Designing a nanobody against a bacterial Nudix hydrolase domain

A protein surface that mixes oily and charged side chains poses a chemical problem: a binder must cover the nonpolar parts without stripping water from polar groups it cannot pair with. The site studied here, on a bacterial Nudix hydrolase domain-containing protein, was such a mixture, spread over helices, strands and loops. The structures and binding outcomes below all came from computer prediction, not from experiment.

Target sequence: MTEKKGFVRVRIGVLIFERDSILLVHHKKEDRDYWLLPGGGLEARESIEECARRELLEETGYEVAVKKLLFTSETLYPGRERHIMHMNFLAEITGGAPKKPEDERIVDHRFVPLSEFANYKFYPNIKEEIIRAARNNFEGGAEHLGLRWE

Starting nanobody sequence: QVQLVESGGGLAKPGGSLRLSCVATGTDVRIRIMGWYRQAPGKDRELVAEINRFGFTNYADSVKGRFTISRDDAKNAVYLQMSDLKSEDTAVYYCNIRASRYLYTSRGSEDYWGQGTRVTVSS

Predicted complex (target, then binder):
Amino acid sequence: MTEKKGFVRVRIGVLIFERDSILLVHHKKEDRDYWLLPGGGLEARESIEECARRELLEETGYEVAVKKLLFTSETLYPGRERHIMHMNFLAEITGGAPKKPEDERIVDHRFVPLSEFANYKFYPNIKEEIIRAARNNFEGGAEHLGLRWE
Amino acid sequence: QVQLVESGGGLAKPGGSLRLSCVATGTDVRIRIMGWYRQAPGKDRELVAEINRFGFTNYADSVKGRFTISRDDAKNAVYLQMSDLKSEDTAVYYCNIRASRYLYTSRGSEDYWGQGTRVTVSS
Repeated sequence: MTEKKGFVRVRIGVLIFERDSILLVHHKKEDRDYWLLPGGGLEARESIEECARRELLEETGYEVAVKKLLFTSETLYPGRERHIMHMNFLAEITGGAPKKPEDERIVDHRFVPLSEFANYKFYPNIKEEIIRAARNNFEGGAEHLGLRWE
Repeated sequence: QVQLVESGGGLAKPGGSLRLSCVATGTDVRIRIMGWYRQAPGKDRELVAEINRFGFTNYADSVKGRFTISRDDAKNAVYLQMSDLKSEDTAVYYCNIRASRYLYTSRGSEDYWGQGTRVTVSS
């Protein structure tokens, strides 16, 4: 046992829609190329709402308000070196304007029609749950999805 | 003011077809759930079909496979294509527009209804 990778992290991710499209961020670095919900790691001195607002401003330039918890899930990486609890919220844009991301790993953000979303390489593996929630107008209760390893 | 105007009703024979149209003014339909309800004499109003902002549809069991709902947001319109009509489809058909309460922020979520268009299916 040479090194412990640290803590259980909480990642806040938000689902934001314009018309029929969902806002995604494009993470591209070296040999990794995938899409994910905008958001990021919850810091010790901030609320969930503050985390979502900070991350969305940094990643997209949008100002947002959190509406409703939709999902929780858990990623426990092979070797147990990384452990992430995901909390995913419905949110809406309240202001701001799109800008280039402040994170080098994020190269773009895009509204993707939900009809095309299934074709995107997206992590964690929750695309079907997102689509099902959209089919039901987000009227169901929050759902714990369990372990979502790639 | 929000107004919903239905058209396309009328008399049809069993096995026939009709296409209902509903055009909305005074509201942005792009973020709304749009639908058709019907009410036969002596019965409660029932959902026939609805379509949400993503294009997902929901149909009453009695019309699945026979009716198709669609929307045209550029025309502020929702349509109901009715095929293989049966006598039990006879009713007044109402256009409805509603908000999803979780995607609608601060405004009251009013349902809007058209005046209705009559569909009669008889020999």

Numbering runs sequentially along each chain, without an antibody scheme. Initially, the binder's CDR2 loop set F54 and F56 against the target's L114, A134 and their neighbors, CDR1 lay by target R19 and N137, and CDR3 reached L90, F138 and E139. Each mutant was built on the current lead, and every swap was in the binder.

1. With F54L, F56Y and T105S engineered in, the binder was predicted to be a far looser partner. F54 had lain against target F17, D20, L114, A134 and F138, and F56 against L114, I131, A134 and R135, while T105 only grazed E92. The mutant had no reliable docking position. Shrinking one ring and adding a hydroxyl to the other may have spoiled the nonpolar fit, but the three effects could not be separated.

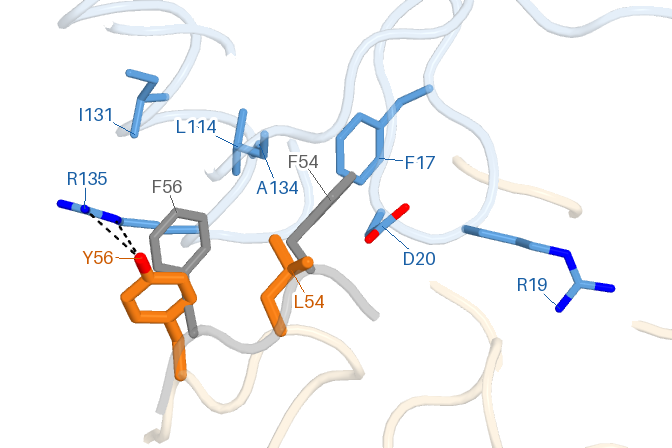
F54L and F56Y near target F17, L114, A134 and R135, with old side chains gray, new ones orange and target residues blue. Each close-up shows one of several predicted models, with close polar atoms joined by dashes; the discussion ignores those that don't recur across predictions.

2. For I33L, N52P and F54R, the computed result was a large loss of binding. I33 had touched target N137, and N52 had hydrogen-bonded to N137 and the backbone of A134. No credible complex emerged. Proline cannot make those bonds, and arginine brought charge to a mostly oily patch; either could have been enough.

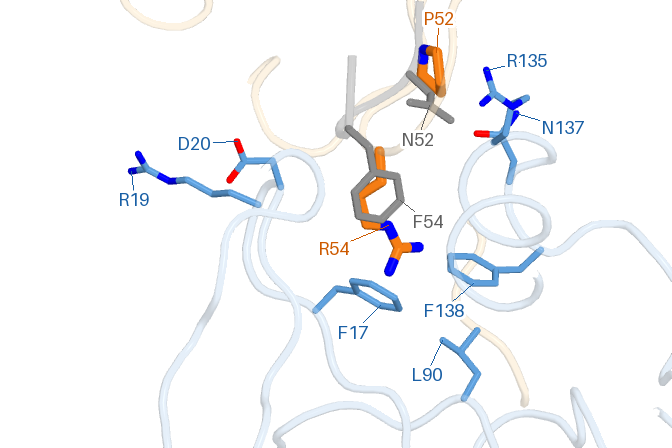
F54R and N52P laid onto the earlier design's pose, near target F17, D20, N137 and F138.

3. Swapping in N52D alone left a much weaker predicted binder, which found no settled position on the target. Aspartate has nearly the shape of asparagine, but it is charged and cannot donate a hydrogen bond. The likely inference was that the backbone carbonyl of target A134 needed the amide as a donor.

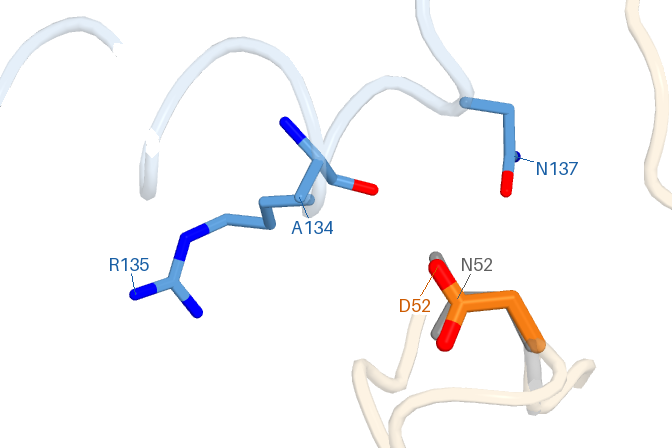
N52D laid onto the earlier design's pose, near target A134, R135 and N137.

4. Against the current lead, Y102G likely won on predicted binding. The CDR3 tyrosine had rested on target K68 and L90, whereas glycine hydrogen-bonded to K68 through its backbone. Added flexibility may have let the main chain approach, repaying the loss of the ring. This mutant became the lead.

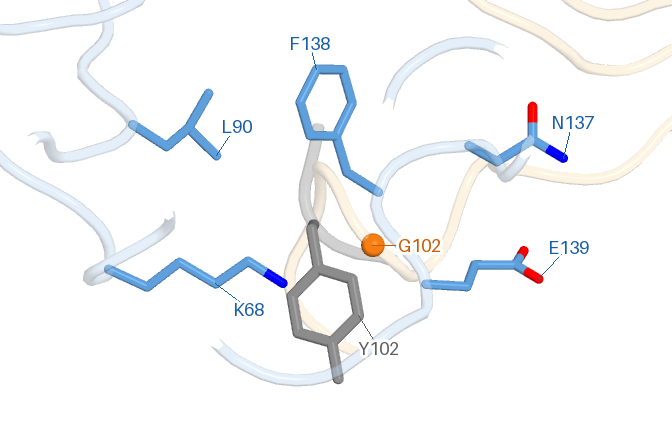
Y102G near target K68, L90 and F138.

5. The binder carrying F56I, S100G and Y104F showed a steep loss of modelled affinity. F56 had covered target I131, A134 and R135, while S100 and Y104 merely brushed N137 and E92. The mutant could not be placed with confidence. Trading a broad ring for a branched side chain was a plausible cause, though a second glycine in CDR3 might also have loosened that loop.

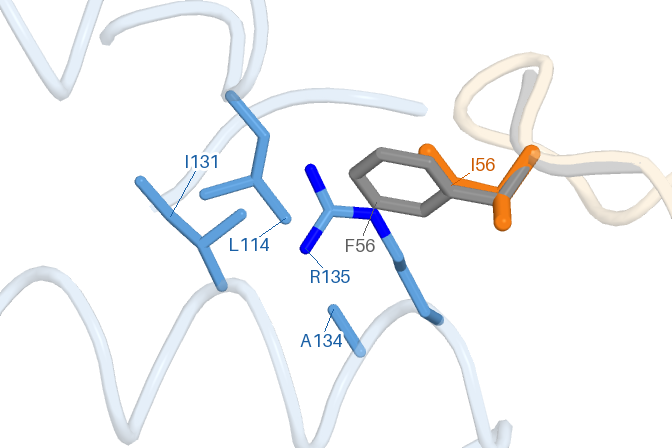
F56I laid onto the earlier design's pose, near target L114, I131, A134 and R135.

6. Introducing I33K, R53K and F54G gave a far looser predicted partner. I33 had contacted target N137, and R53 had hydrogen-bonded to the backbone of R19. No dependable pose remained. Lysine at least kept the charge at 53, but glycine removed the whole of the widely connected ring at 54, making it the main suspect.

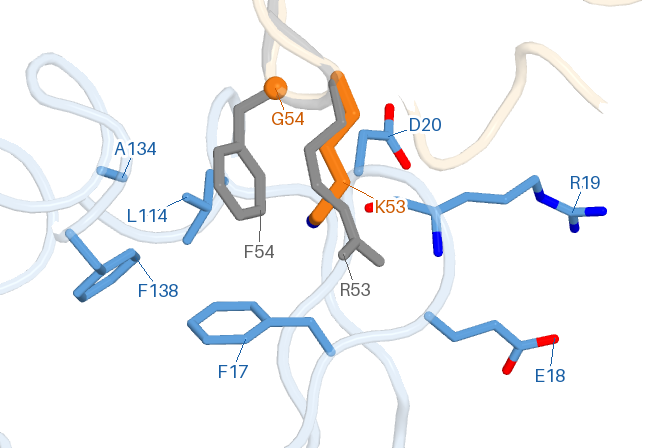
F54G and R53K laid onto the earlier design's pose, near target F17, R19, L114 and F138.

7. For R53I, G102Y and D111N, the prediction was a gain in binding over the current lead. I53 gave up the backbone hydrogen bond and only skimmed target R19 and D20. The restored Y102 lay against K68, F138 and E139, and position 111 made no lasting contact before or after. Elsewhere, binder Y104 gained hydrogen bonds to the backbones of target F17 and R19, and binder T105 gained one to K67, while R98 lost its salt bridge to target E139. CDR3 had apparently reseated itself, so the value of tyrosine at 102 seemed to depend on context. No single swap could be credited, and all three were carried forward.

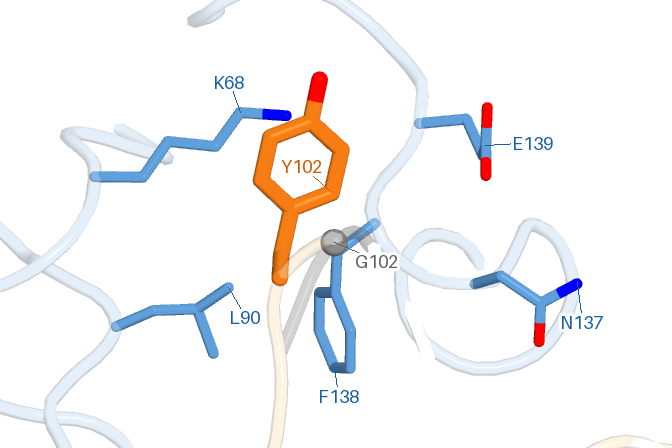
G102Y near target K68, F138 and E139, with the old binder laid onto the new pose.

8. Swapping in F56M left a weaker predicted binder. Methionine still met target I131, A134 and R135 but lost L114. Binder Y102 also left target F138, although R101 gained contact and a backbone hydrogen bond with target E139. A flexible nonpolar chain apparently covered this helical surface less well than a flat ring.

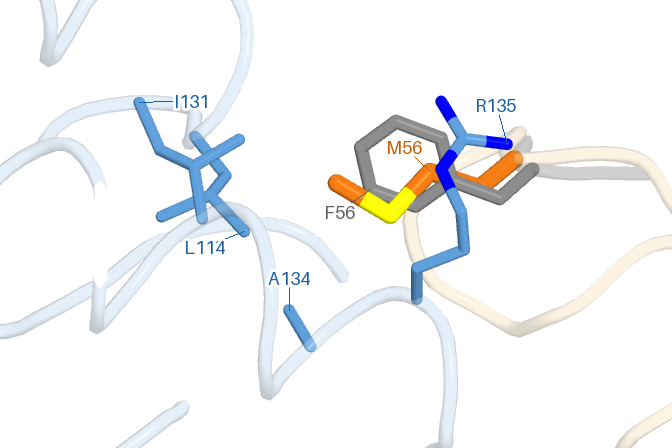
F56M near target L114, I131, A134 and R135.

9. L103N likely lost to the current lead on computed binding. Leucine had nestled against target L90 and F138; asparagine held no steady contact, presumably because an amide gains little from oily neighbors. The loop's contacts shifted too: Y102 left target K68 and E139, and Y104 traded its bond to the F17 backbone for contact with K67 and K68. Recovering the R98 salt bridge did not compensate.

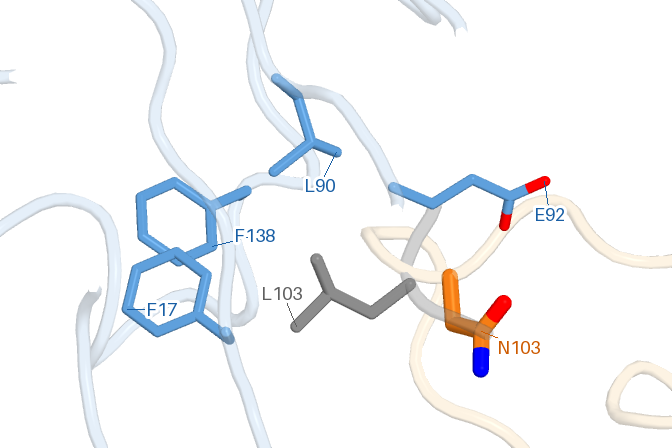
L103N near target F17, L90, E92 and F138.

10. The mutant with N52T, F54L and S100T showed a large drop in predicted affinity, and its docking was too uncertain to interpret. S100 had hardly touched target N137, so the likelier causes lay in CDR2. Threonine was perhaps too short to reproduce N52's bonds to A134 and N137, and leucine too small to fill F54's place.

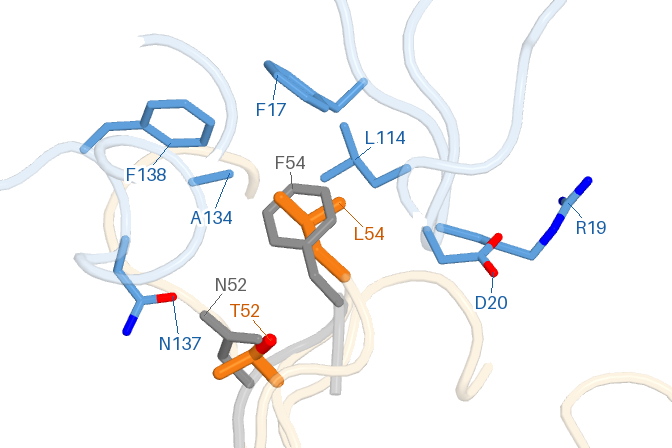
F54L and N52T near target F17, L114, A134, N137 and F138.

11. With I53M, the target was predicted to find an essentially unchanged partner. Methionine lay along target R19, where isoleucine had only grazed R19 and D20. Fuller nonpolar contact with this charged loop seemed to be worth little, and the lead kept I53.

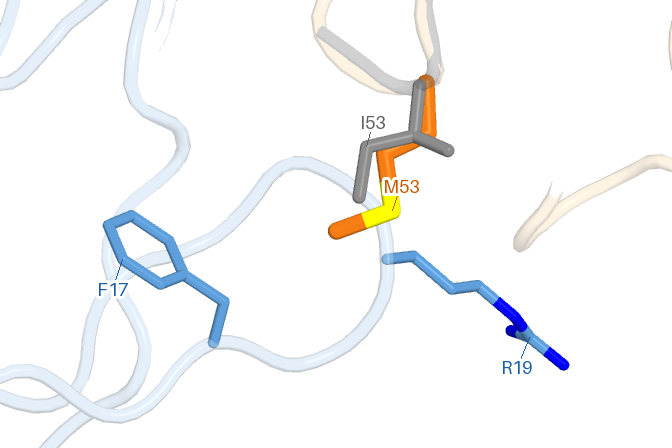
I53M near target F17 and R19.

12. For F54Y, the modelled result was a loss of binding. Tyrosine kept all of phenylalanine's neighbors and added target R19. However, binder L103 left target F138, and Y104 and T105 lost their hydrogen bonds to R19 and K67, while the R98 salt bridge returned and Y104's backbone bonded to E92. The hydroxyl may have been awkward to accommodate, disturbing CDR3 nearby.

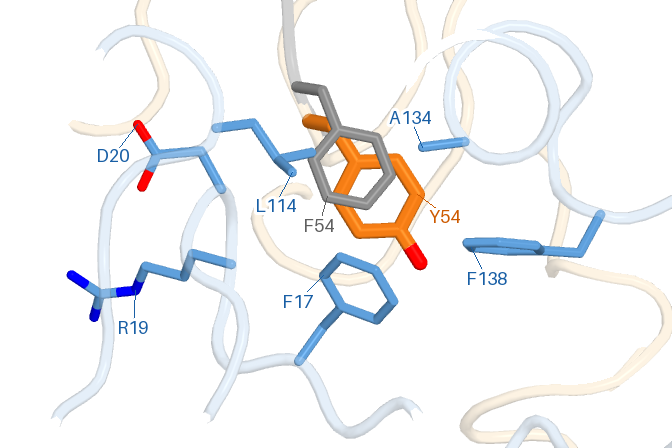
F54Y near target F17, R19, D20, L114 and F138.

13. Swapping in R30G, I53R and R101P left a stronger predicted binder. R30 in CDR1 had pressed its positive charge close to target R19. Glycine removed that repulsion, and binder D28 now formed a salt bridge with R19. R53 regained its bond to the R19 backbone, and P101 touched target N137, where arginine had made no steady contact. The R98 salt bridge returned, while Y102 left E139 and Y104 lost its bonds to F17 and R19. Better charge pairing and a stiffer CDR3 were reasonable explanations, though neither was isolated. All three swaps entered the lead.

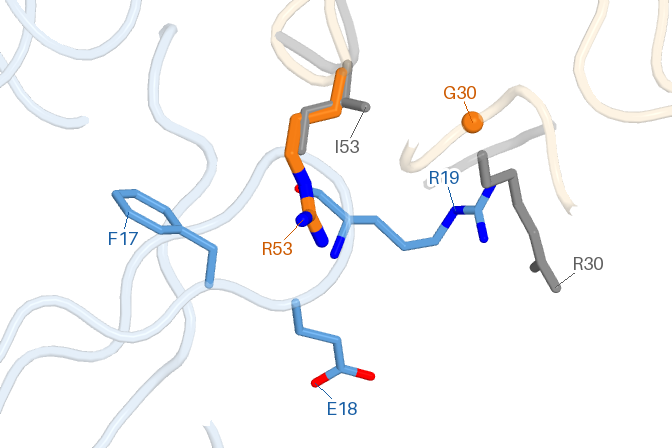
I53R and R30G near target F17, E18 and R19.

14. Against the current lead, F56E, A99L and L103P likely lost heavily on predicted binding, yielding no convincing complex. F56 had covered target L114, A134 and R135; A99 had no steady contact, and L103 by now only brushed E92. Glutamate might have paired with R135, but it was a poor match for the nonpolar neighbors. The other swaps could also have distorted CDR3.

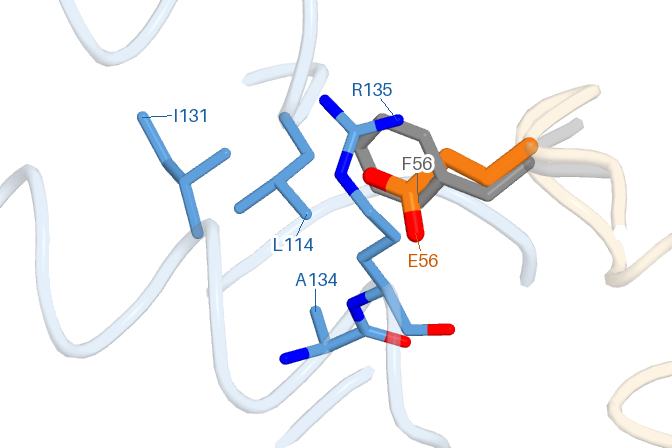
F56E laid onto the earlier design's pose, near target L114, A134 and R135.

15. The binder carrying F54G, L103K and Y104S showed a severe loss of computed affinity, with no trustworthy pose. It lacked both the F54 ring and the Y104 ring, which had rested on target K67, and it placed a charge at 103 near E92. The missing nonpolar surface probably outweighed any attraction gained.

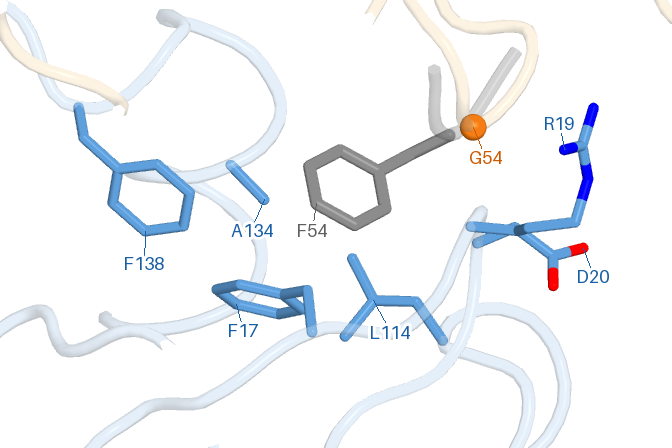
F54G laid onto the earlier design's pose, near target F17, D20, L114, A134 and F138.

The best design was mutant 13, predicted to bind far better than the start through a confidently modelled interface. Because positions 53 and 102 had reverted, its net swaps were R30G, R101P and D111N.

Final nanobody sequence: QVQLVESGGGLAKPGGSLRLSCVATGTDVGIRIMGWYRQAPGKDRELVAEINRFGFTNYADSVKGRFTISRDDAKNAVYLQMSDLKSEDTAVYYCNIRASPYLYTSRGSENYWGQGTRVTVSS

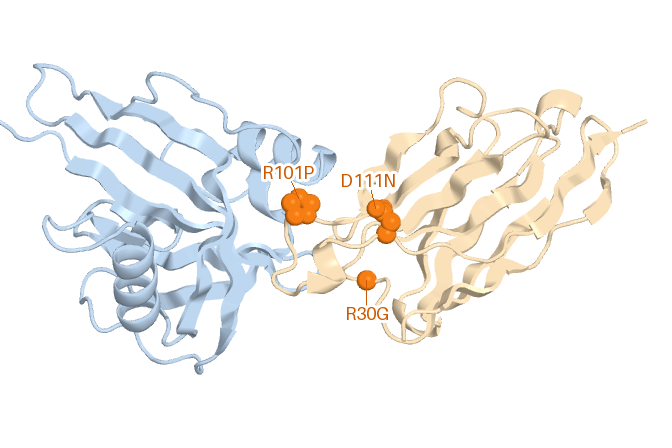
The whole final complex, with the target pale blue, the binder pale orange and side chains that differ from the start as orange spheres.

The predictions favored a CDR2 core of phenylalanine at 54, against target F17, L114, A134 and F138, phenylalanine at 56, against L114, A134 and R135, and asparagine at 52, bonding to N137 and the A134 backbone. Every mutant that altered these fared worse, even with F54Y, F56M or N52D alone. Around target R19, they favored acidic partners, binder D28 and framework D73, with no positive charge at 30, although that swap was never tested alone. Position 53 was more tolerant, accepting arginine, isoleucine or methionine.

CDR3 was adaptable. The favored arrangement paired R98 with target E139, set P101 on N137, and placed tyrosines at 102, against L90, N137 and F138, and at 104, against K67. Leucine was preferred to asparagine at 103. Above all, the predictions argued against removing the CDR2 rings, making them more polar, or giving up the hydrogen-bond donor at 52.